Designing a minibinder against a Bacillota cupin domain-containing protein

A phenylalanine was the only aromatic residue at the binding site on the target, a cupin domain-containing protein from Bacillota. It sat on a strand, in a site that mixed aliphatic, polar and charged side chains across strands and loops.

Target sequence: MNFFPTPVQLPPTRMDDVYNTKNITDFGATPLVLNIEKATKQNNTFRTVLWTGENLQLTLMNIKPGEEIGLELHSDVDQFIRLESGQGLVQMGDTRERLDFFRVVEAGDSIIIPAGKWHNLKNIGNESITLYSIYAPPEHPFGTVHATKAIADAAEHYKK

Starting binder, 83 residues: DLKEEIEELIDELEELYDEAKENGVLPIVIQVVEEVIDALKGKKKKSDDDDGGYNMKQLIKTAKSIITIVKDHIKDAREKKKQ

Co-folded model of the target and the binder:
């Protein structure tokens, strides 16, 4: 195997500024490199959209003990979730009345949710679940920030 | 026998459900216990609805994990009462 190319010197700048700012905002459809584990673990909001492009959207979530994302369905959106901390129960099903897919999930696990599948993630641990989620295509408005689940729930009502 | 194991899990979870309620465990955890009990009861009734036993084994594995988690919540709730 002959694959020792000349090393590429990446810019010394990691996106440490992202992690040190108190107001993370949606970077839009710009080139971006970040430590996603660090960004995810430092997020204290229920939902913060971090990057929105044409074909996918990256969000960060923090689910407090005793809380949940909420039972929902996205008819035209596939969703990927990666837990970075905490412990939860993921539930999925073809109808909201029969969620027959049950799994305990923890840090390091990924959850893949097909479009049209009812799903929920419940925090059953003693610490916050921190996760990042990718929607394909985008699900939430550009720059969405929901400080709490109550704010997120109110926003869903308004969109109707 | 998976049916017998499911019965034992249901019995244990029903006892933990009552104990968790008595000790003020987080409502979402209590709700999860109830949902797992309902799922186990559904699989017992549909034993010939054969999805290969794999989904039943996964549900049993999930139920065992939930038992451990709920016992930890009850223990923590009891220790807080001693303070």
């Amino acid at each position: 195997m002959n694959f020792f190319p000349t090393p590429v010197q990446l810019p010394p700048t990691r996106m440490d500024d992202v992690y040190n700012t108190k107001n993370i905002t949606d970077f839009g459809a710009t080139p971006l490199v970040l430590n996603i584990e660090k960004a995810t673990k430092q997020n204290n909001t229920f939902r913060t959209v971090l990057w929105t492009g044409e074909n996918l959207q990256l969000t960060l979530m923090n689910i407090k003990p005793g809380e949940e994302i909420g039972l929902e369905l996205h008819s035209d959106v596939d969703q990927f979730i990666r837990l970075e901390s905490g412990q939860g129960l993921v539930q999925m099903g073809d109808t909201r009345e029969r969620l027959d897919f049950f799994r305990v999930v923890e840090a390091g696990d990924s959850i893949i949710i097909p479009a049209g599948k009812w799903h929920n993630l419940k925090n059953i641990g003693n610490e916050s679940i921190t996760l990042y989620s990718i929607y394909a295509p985008p699900e939430h408005p550009f720059g969405t920030v929901h400080a709490t689940k109550a704010i997120a729930d109110a926003a869903e009502h308004y969109k109707k | 026998d998976l049916k017998e194991e499911i019965e034992e899990l249901i019995d244990e979870l029903e006892e933990l459900y009552d104990e968790a309620k008595e000790n003020g465990v987080l409502p979402i955890v209590i709700q999860v216990v109830e949902e797992v009990i309902d799922a186990l009861k559904g699989k017992k009734k549909k034993s010939d609805d054969d999805d290969g036993g794999y989904n039943m084994k996964q549900l049993i594995k999930t139920a065992k994990s939930i038992i451990t988690i709920v016992k930890d919540h009850i223990k923590d709730a009891r220790e807080k009462k001693k303070q």

Every structure and outcome here was computed, and none came from a binding measurement. Each mutant was made from the best design so far, called the baseline, and compared with it. Mutations always refer to the binder, which met the target mainly through helices 2 and 3.

Mutant 1 combined I28A and T62D. In helix 2, I28 lay against target G66, E67, E68 and K122; in helix 3, T62 touched target F102 and hydrogen-bonded to its backbone. The pair was predicted to weaken binding greatly. A28 reached only G66, while D62 formed a salt bridge with target R103 and a hydrogen bond to the backbone of target V104. Lost packing at position 28 may have outweighed these bonds, though placing a charge beside F102 could also have been costly.

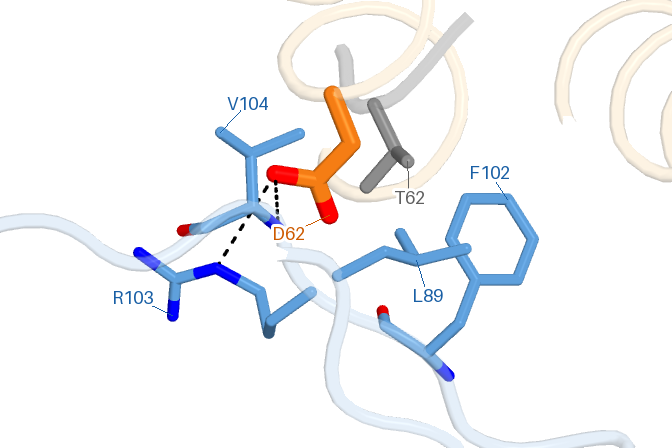
T62D, with the old side chain in gray, the new one in orange, and target L89, F102, R103 and V104 in blue. Throughout, dashed lines are the polar contacts of just the one model drawn; a bond that most other predictions lack is treated as absent in the text.

Mutant 2 carried E35V and I69V. E35, in helix 2, hydrogen-bonded to target Q91, touched F102 and formed a salt bridge with K122. I69, in helix 3, rested on target Q87, V104 and I124. Predicted binding weakened. V35 only grazed Q91, and V69 kept just I124. Valine can neither pair with a charge nor fill isoleucine's space, so either mutation could have contributed.

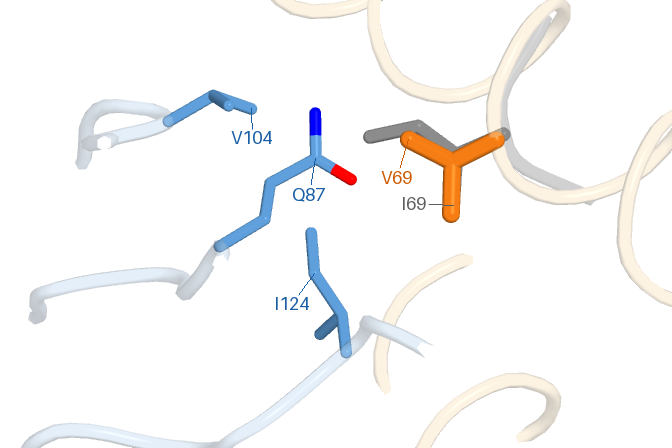
I69V beside target Q87, V104 and I124.

Mutant 3 joined I28L, at the contact with the target's G66 to E68 loop, to E35R, which replaced the partner of target Q91 and K122. Binding was predicted to be much weaker. L28 preserved most of the old contacts, missing only E68, but R35 found no stable partner. Putting a positive charge where an acid had paired with lysine seemed the likelier problem.

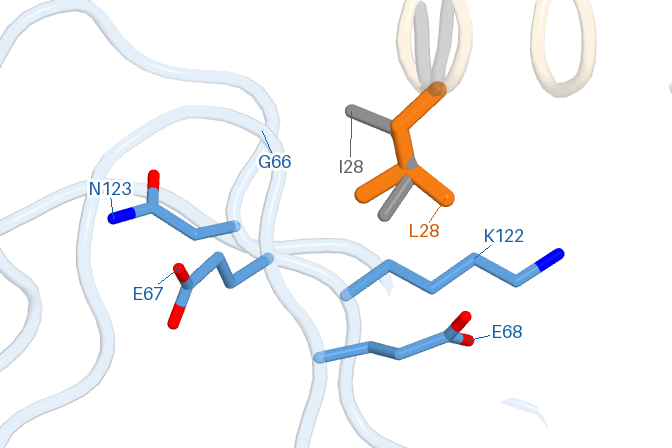
I28L with target G66, E67, E68 and K122.

Mutant 4 introduced I28Y against that same target loop, along with V29A, which shortened a helix 2 side chain touching target I124. These mutations were predicted to weaken binding sharply. The binder could not be placed reliably, so there were no new contacts to interpret. Tyrosine may have been too bulky for the space isoleucine had occupied.

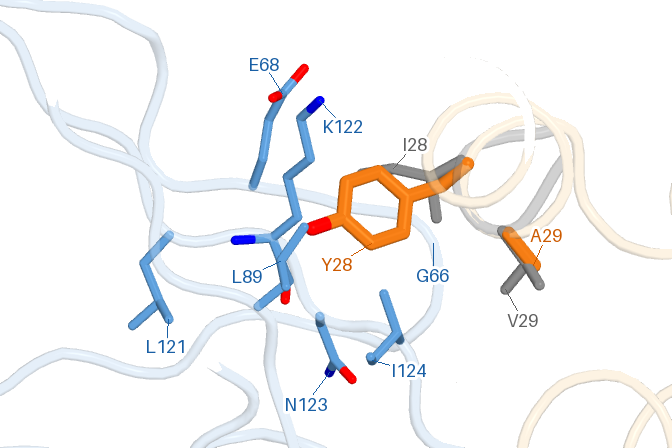
I28Y and V29A laid onto the baseline's pose, near target G66, E68, K122 and I124.

Mutant 5 paired I28E with E35V, making the residue against the target loop acidic and the partner of target K122 hydrophobic. A large loss of binding was predicted, and the bound arrangement was uncertain. Plausibly, E28 was repelled by target E67 and E68, while V35 could not supply the salt bridge.

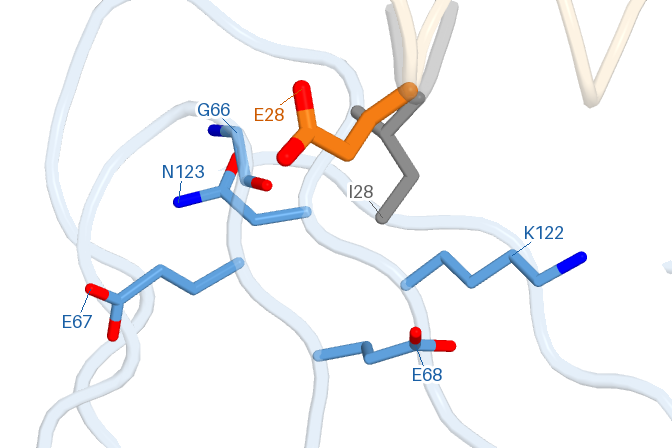
I28E laid onto the baseline's pose, near target G66, E67, E68 and K122.

Mutant 6 tried I28Y at the loop contact again, now with S65A in helix 3, where serine touched target V104. The combination was predicted to weaken binding greatly. A65 still met V104. Y28 lost target E67, E68 and K122, instead touching P65, G66 and I124 and bonding to the G125 backbone. Binder V29, V32 and E35 each lost a packing contact, suggesting that the ring disturbed the seating of helix 2.

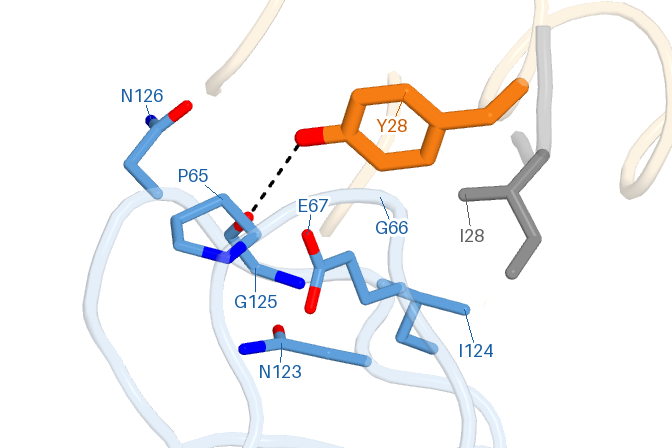
I28Y among target P65, G66, I124 and G125.

Mutant 7 made I28L and E35K, changing two residues that both contacted target K122, one by packing and one by charge. Computed binding fell steeply. L28 again kept all its partners except E68, whereas K35 scarcely reached target Q91 and K122. As with arginine, charge reversal was the probable cause, and a new hydrogen bond from binder Q31 to K122 apparently could not compensate.

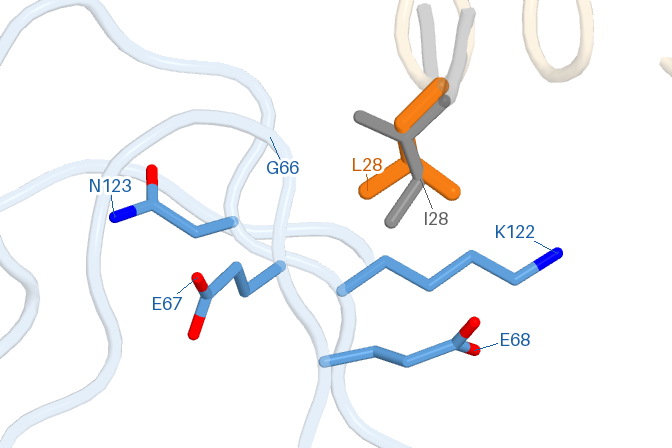
I28L alongside target G66, E67, E68 and K122.

Mutant 8 brought in G42I and S65Q. G42, in helix 2, had no lasting contact with the target, and S65 lay against target V104. The pair was predicted to strengthen binding and became the baseline. I42 also had no stable partner and Q65 still touched V104, so the contacts did not explain the gain. Both new residues favor helices more than those they replaced, which may have steadied the binder.

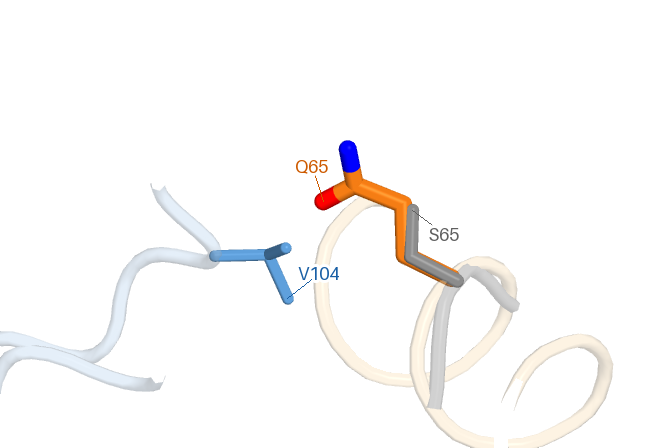
S65Q next to target V104.

Mutant 9 altered helix 3 with I69P and H73F. I69 covered target Q87, V104 and I124, and H73 hydrogen-bonded to the I124 backbone. Binding was predicted to weaken severely, and no dependable model of the complex emerged. Proline lacks the backbone hydrogen that a helix needs, and phenylalanine's side chain cannot make histidine's bond, so both were plausible causes.

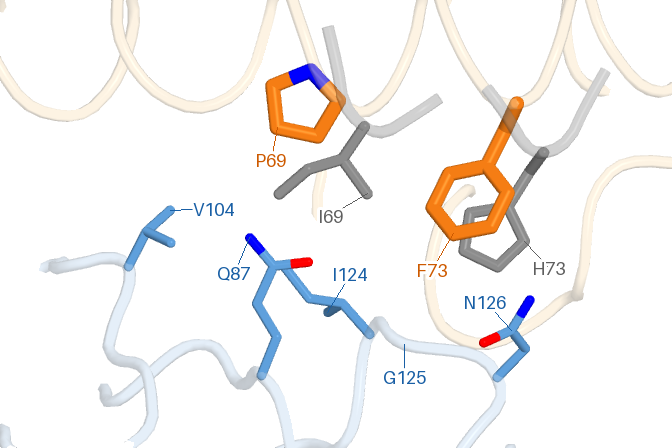
I69P and H73F with target Q87, V104, I124 and N126.

Mutant 10 placed two aromatics in helix 2, Q31Y and V32W. Q31 only brushed target K122, while V32 nestled against target L89 and I124. The prediction was for far weaker binding. Y31 made no consistent contact, and W32 left L89 to lie against target G66, K122, N123 and I124. Binder I28 lost E67, E68 and K122, as though tryptophan had crowded it out.

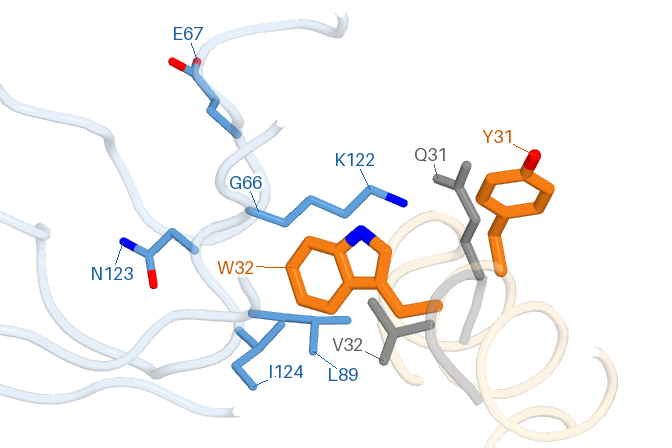
Q31Y and V32W near target G66, L89, K122 and I124.

Mutant 11 combined V29I, at a contact with target I124, and D76G, at a helix 3 hydrogen bond to target N126. Predicted binding was essentially unchanged, and the baseline stayed. I29 still touched I124, though binder V32 no longer did, and the N126 bond disappeared. That bond may have been worth little, unless the two mutations offset each other.

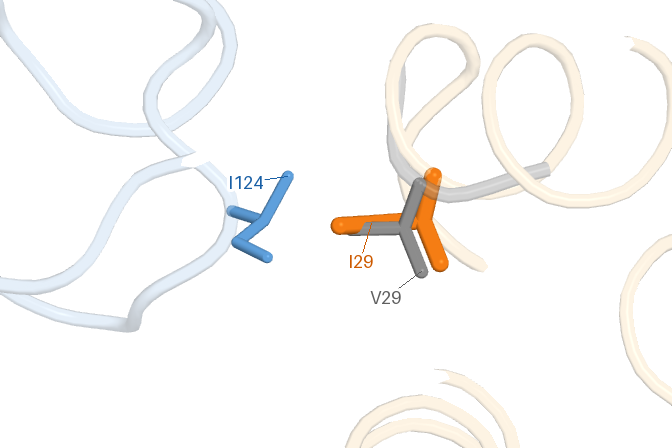
V29I beside target I124.

Mutant 12 coupled I28L with T62V. I28 touched the target loop and K122, while T62 both packed against and hydrogen-bonded to target F102. Together they were predicted to strengthen binding, and both were carried forward. L28 held all of isoleucine's contacts, and V62 stayed on F102 without the hydrogen bond, although binder I66 and I69 lost target V104. A nonpolar neighbor may have suited the aromatic ring better. Leucine's acceptance here also pointed to position 35 as the trouble in mutants 3 and 7.

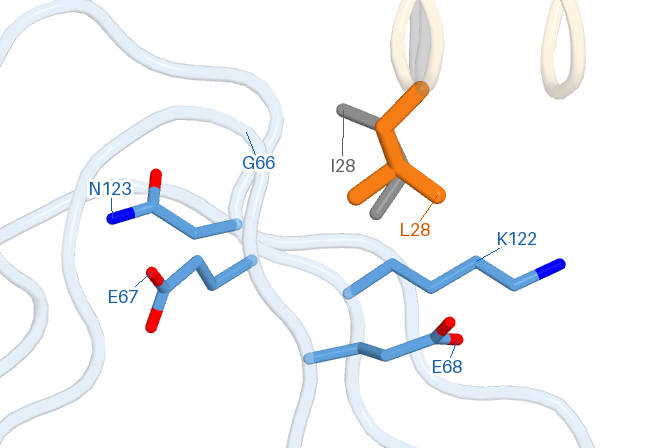
I28L against target G66, E67, E68 and K122.

Mutant 13 contained L26N and V29A. L26, in a binder loop, leaned on target P65, and V29 on target I124. The mutations were predicted to weaken binding. N26 exchanged P65 for hydrogen bonds to the backbone of target N123 and G125, and A29 retained I124, but binder E35 lost its bond to target Q91. Polar groups must shed water to pair up, so the new bonds may not have repaid the lost packing.

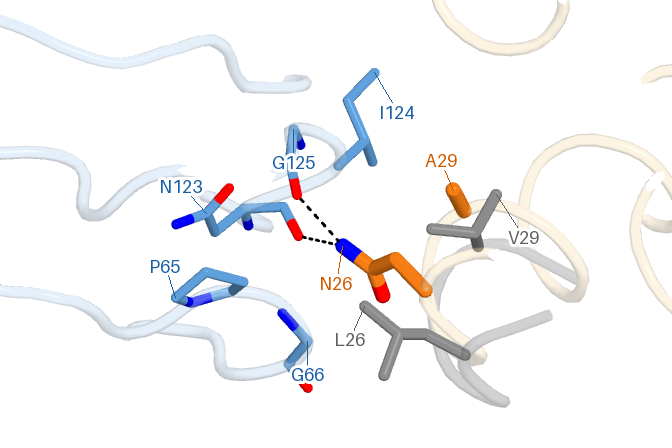
L26N and V29A with target P65, N123, I124 and G125.

Mutant 14 introduced L26E and Q65F at the contacts with target P65 and V104, respectively. Modelled binding weakened greatly. E26 shifted to target G66, and F65 kept V104, while binder I69 lost target Q87 and I124. The ring may have displaced I69, or the acid may have been a poor substitute for leucine near an acidic target loop.

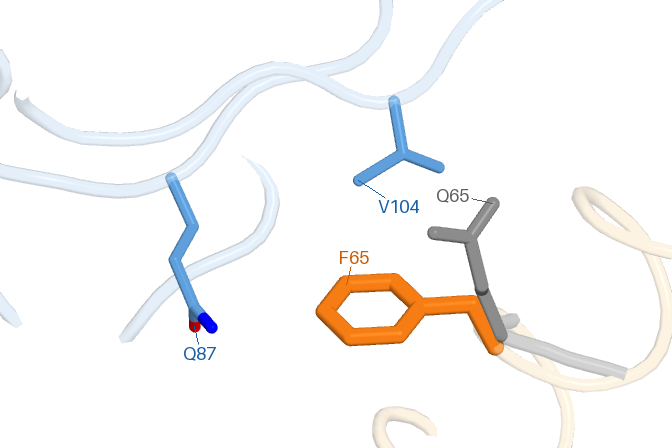
Q65F near target Q87 and V104.

Mutant 15 made E35I and V62L, replacing the partner of target Q91 and K122 and the valine on target F102. This pair was predicted to weaken binding. L62 spread across target F102, R103 and V104, but I35 hardly met Q91 or K122. The wider packing probably failed to make up for the missing acid.

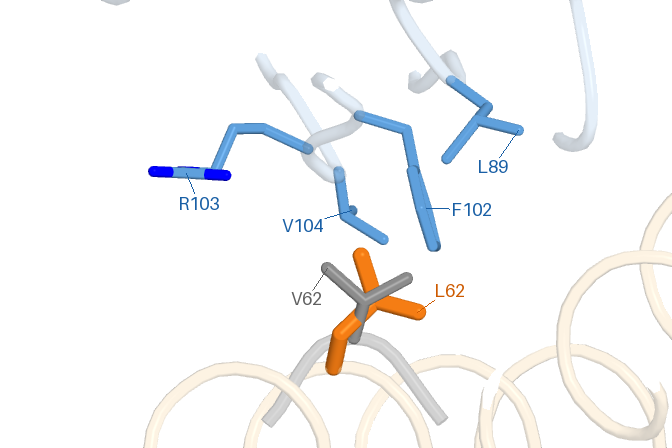
V62L with target L89, F102, R103 and V104.

Mutant 16 carried E35D and L59M. E35 bonded to target Q91 and K122, while L59, in helix 3, had no settled target contact. The mutations were predicted to strengthen binding, and this mutant became the baseline. D35 preserved both polar interactions, and both new residues touched target F102. Binder Q31 and V32 gained contacts with K122, and binder I66 regained target V104. The shorter acid may have let helix 2 sit closer while flexible methionine reached the ring, but their effects were not separated.

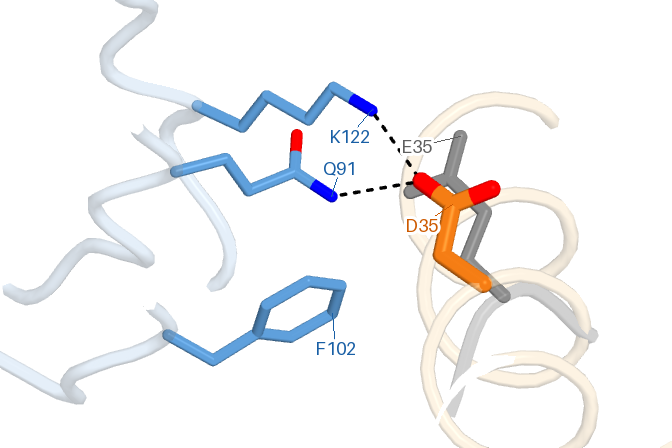
E35D with target Q91, F102 and K122.

Mutant 16 was the best design overall, with predicted binding far stronger than at the start. It had accumulated I28L, E35D, G42I, L59M, T62V and S65Q.

Final sequence: DLKEEIEELIDELEELYDEAKENGVLPLVIQVVEDVIDALKIKKKKSDDDDGGYNMKQMIKVAKQIITIVKDHIKDAREKKKQ

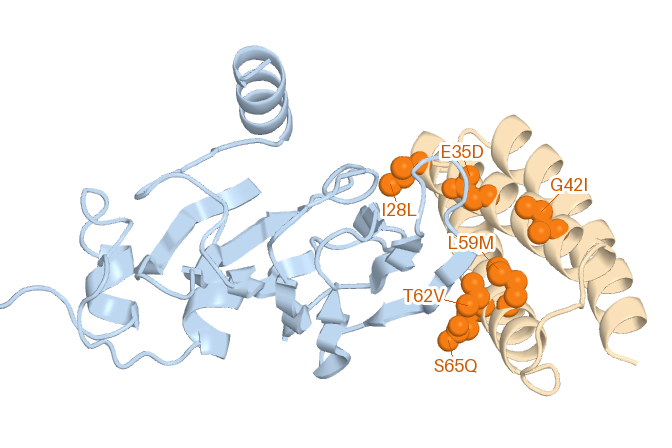
The final complex, with the target in pale blue, the binder in pale orange and the side chains that differ from the start as orange spheres.

Against this target, the predictions favored an acid at binder position 35, paired with target K122 and Q91, amid moderately sized hydrophobic side chains. These included leucine at 26 on target P65, leucine or isoleucine at 28 on the G66 to E68 loop, valine at 32 on L89 and I124, and isoleucine at 69 on Q87 and I124. Target F102 was best served by a nonpolar surround of binder V36, A39, M59 and V62, while binder Q65 and I66 covered target V104.

The predictions disfavored positive or hydrophobic residues at 35, tiny or acidic ones at 28, polar ones at 26, aromatics at 28, 32 or 65, and proline within helix 3. Because mutations always came in pairs, each preference remained an inference, best supported at positions 28 and 35.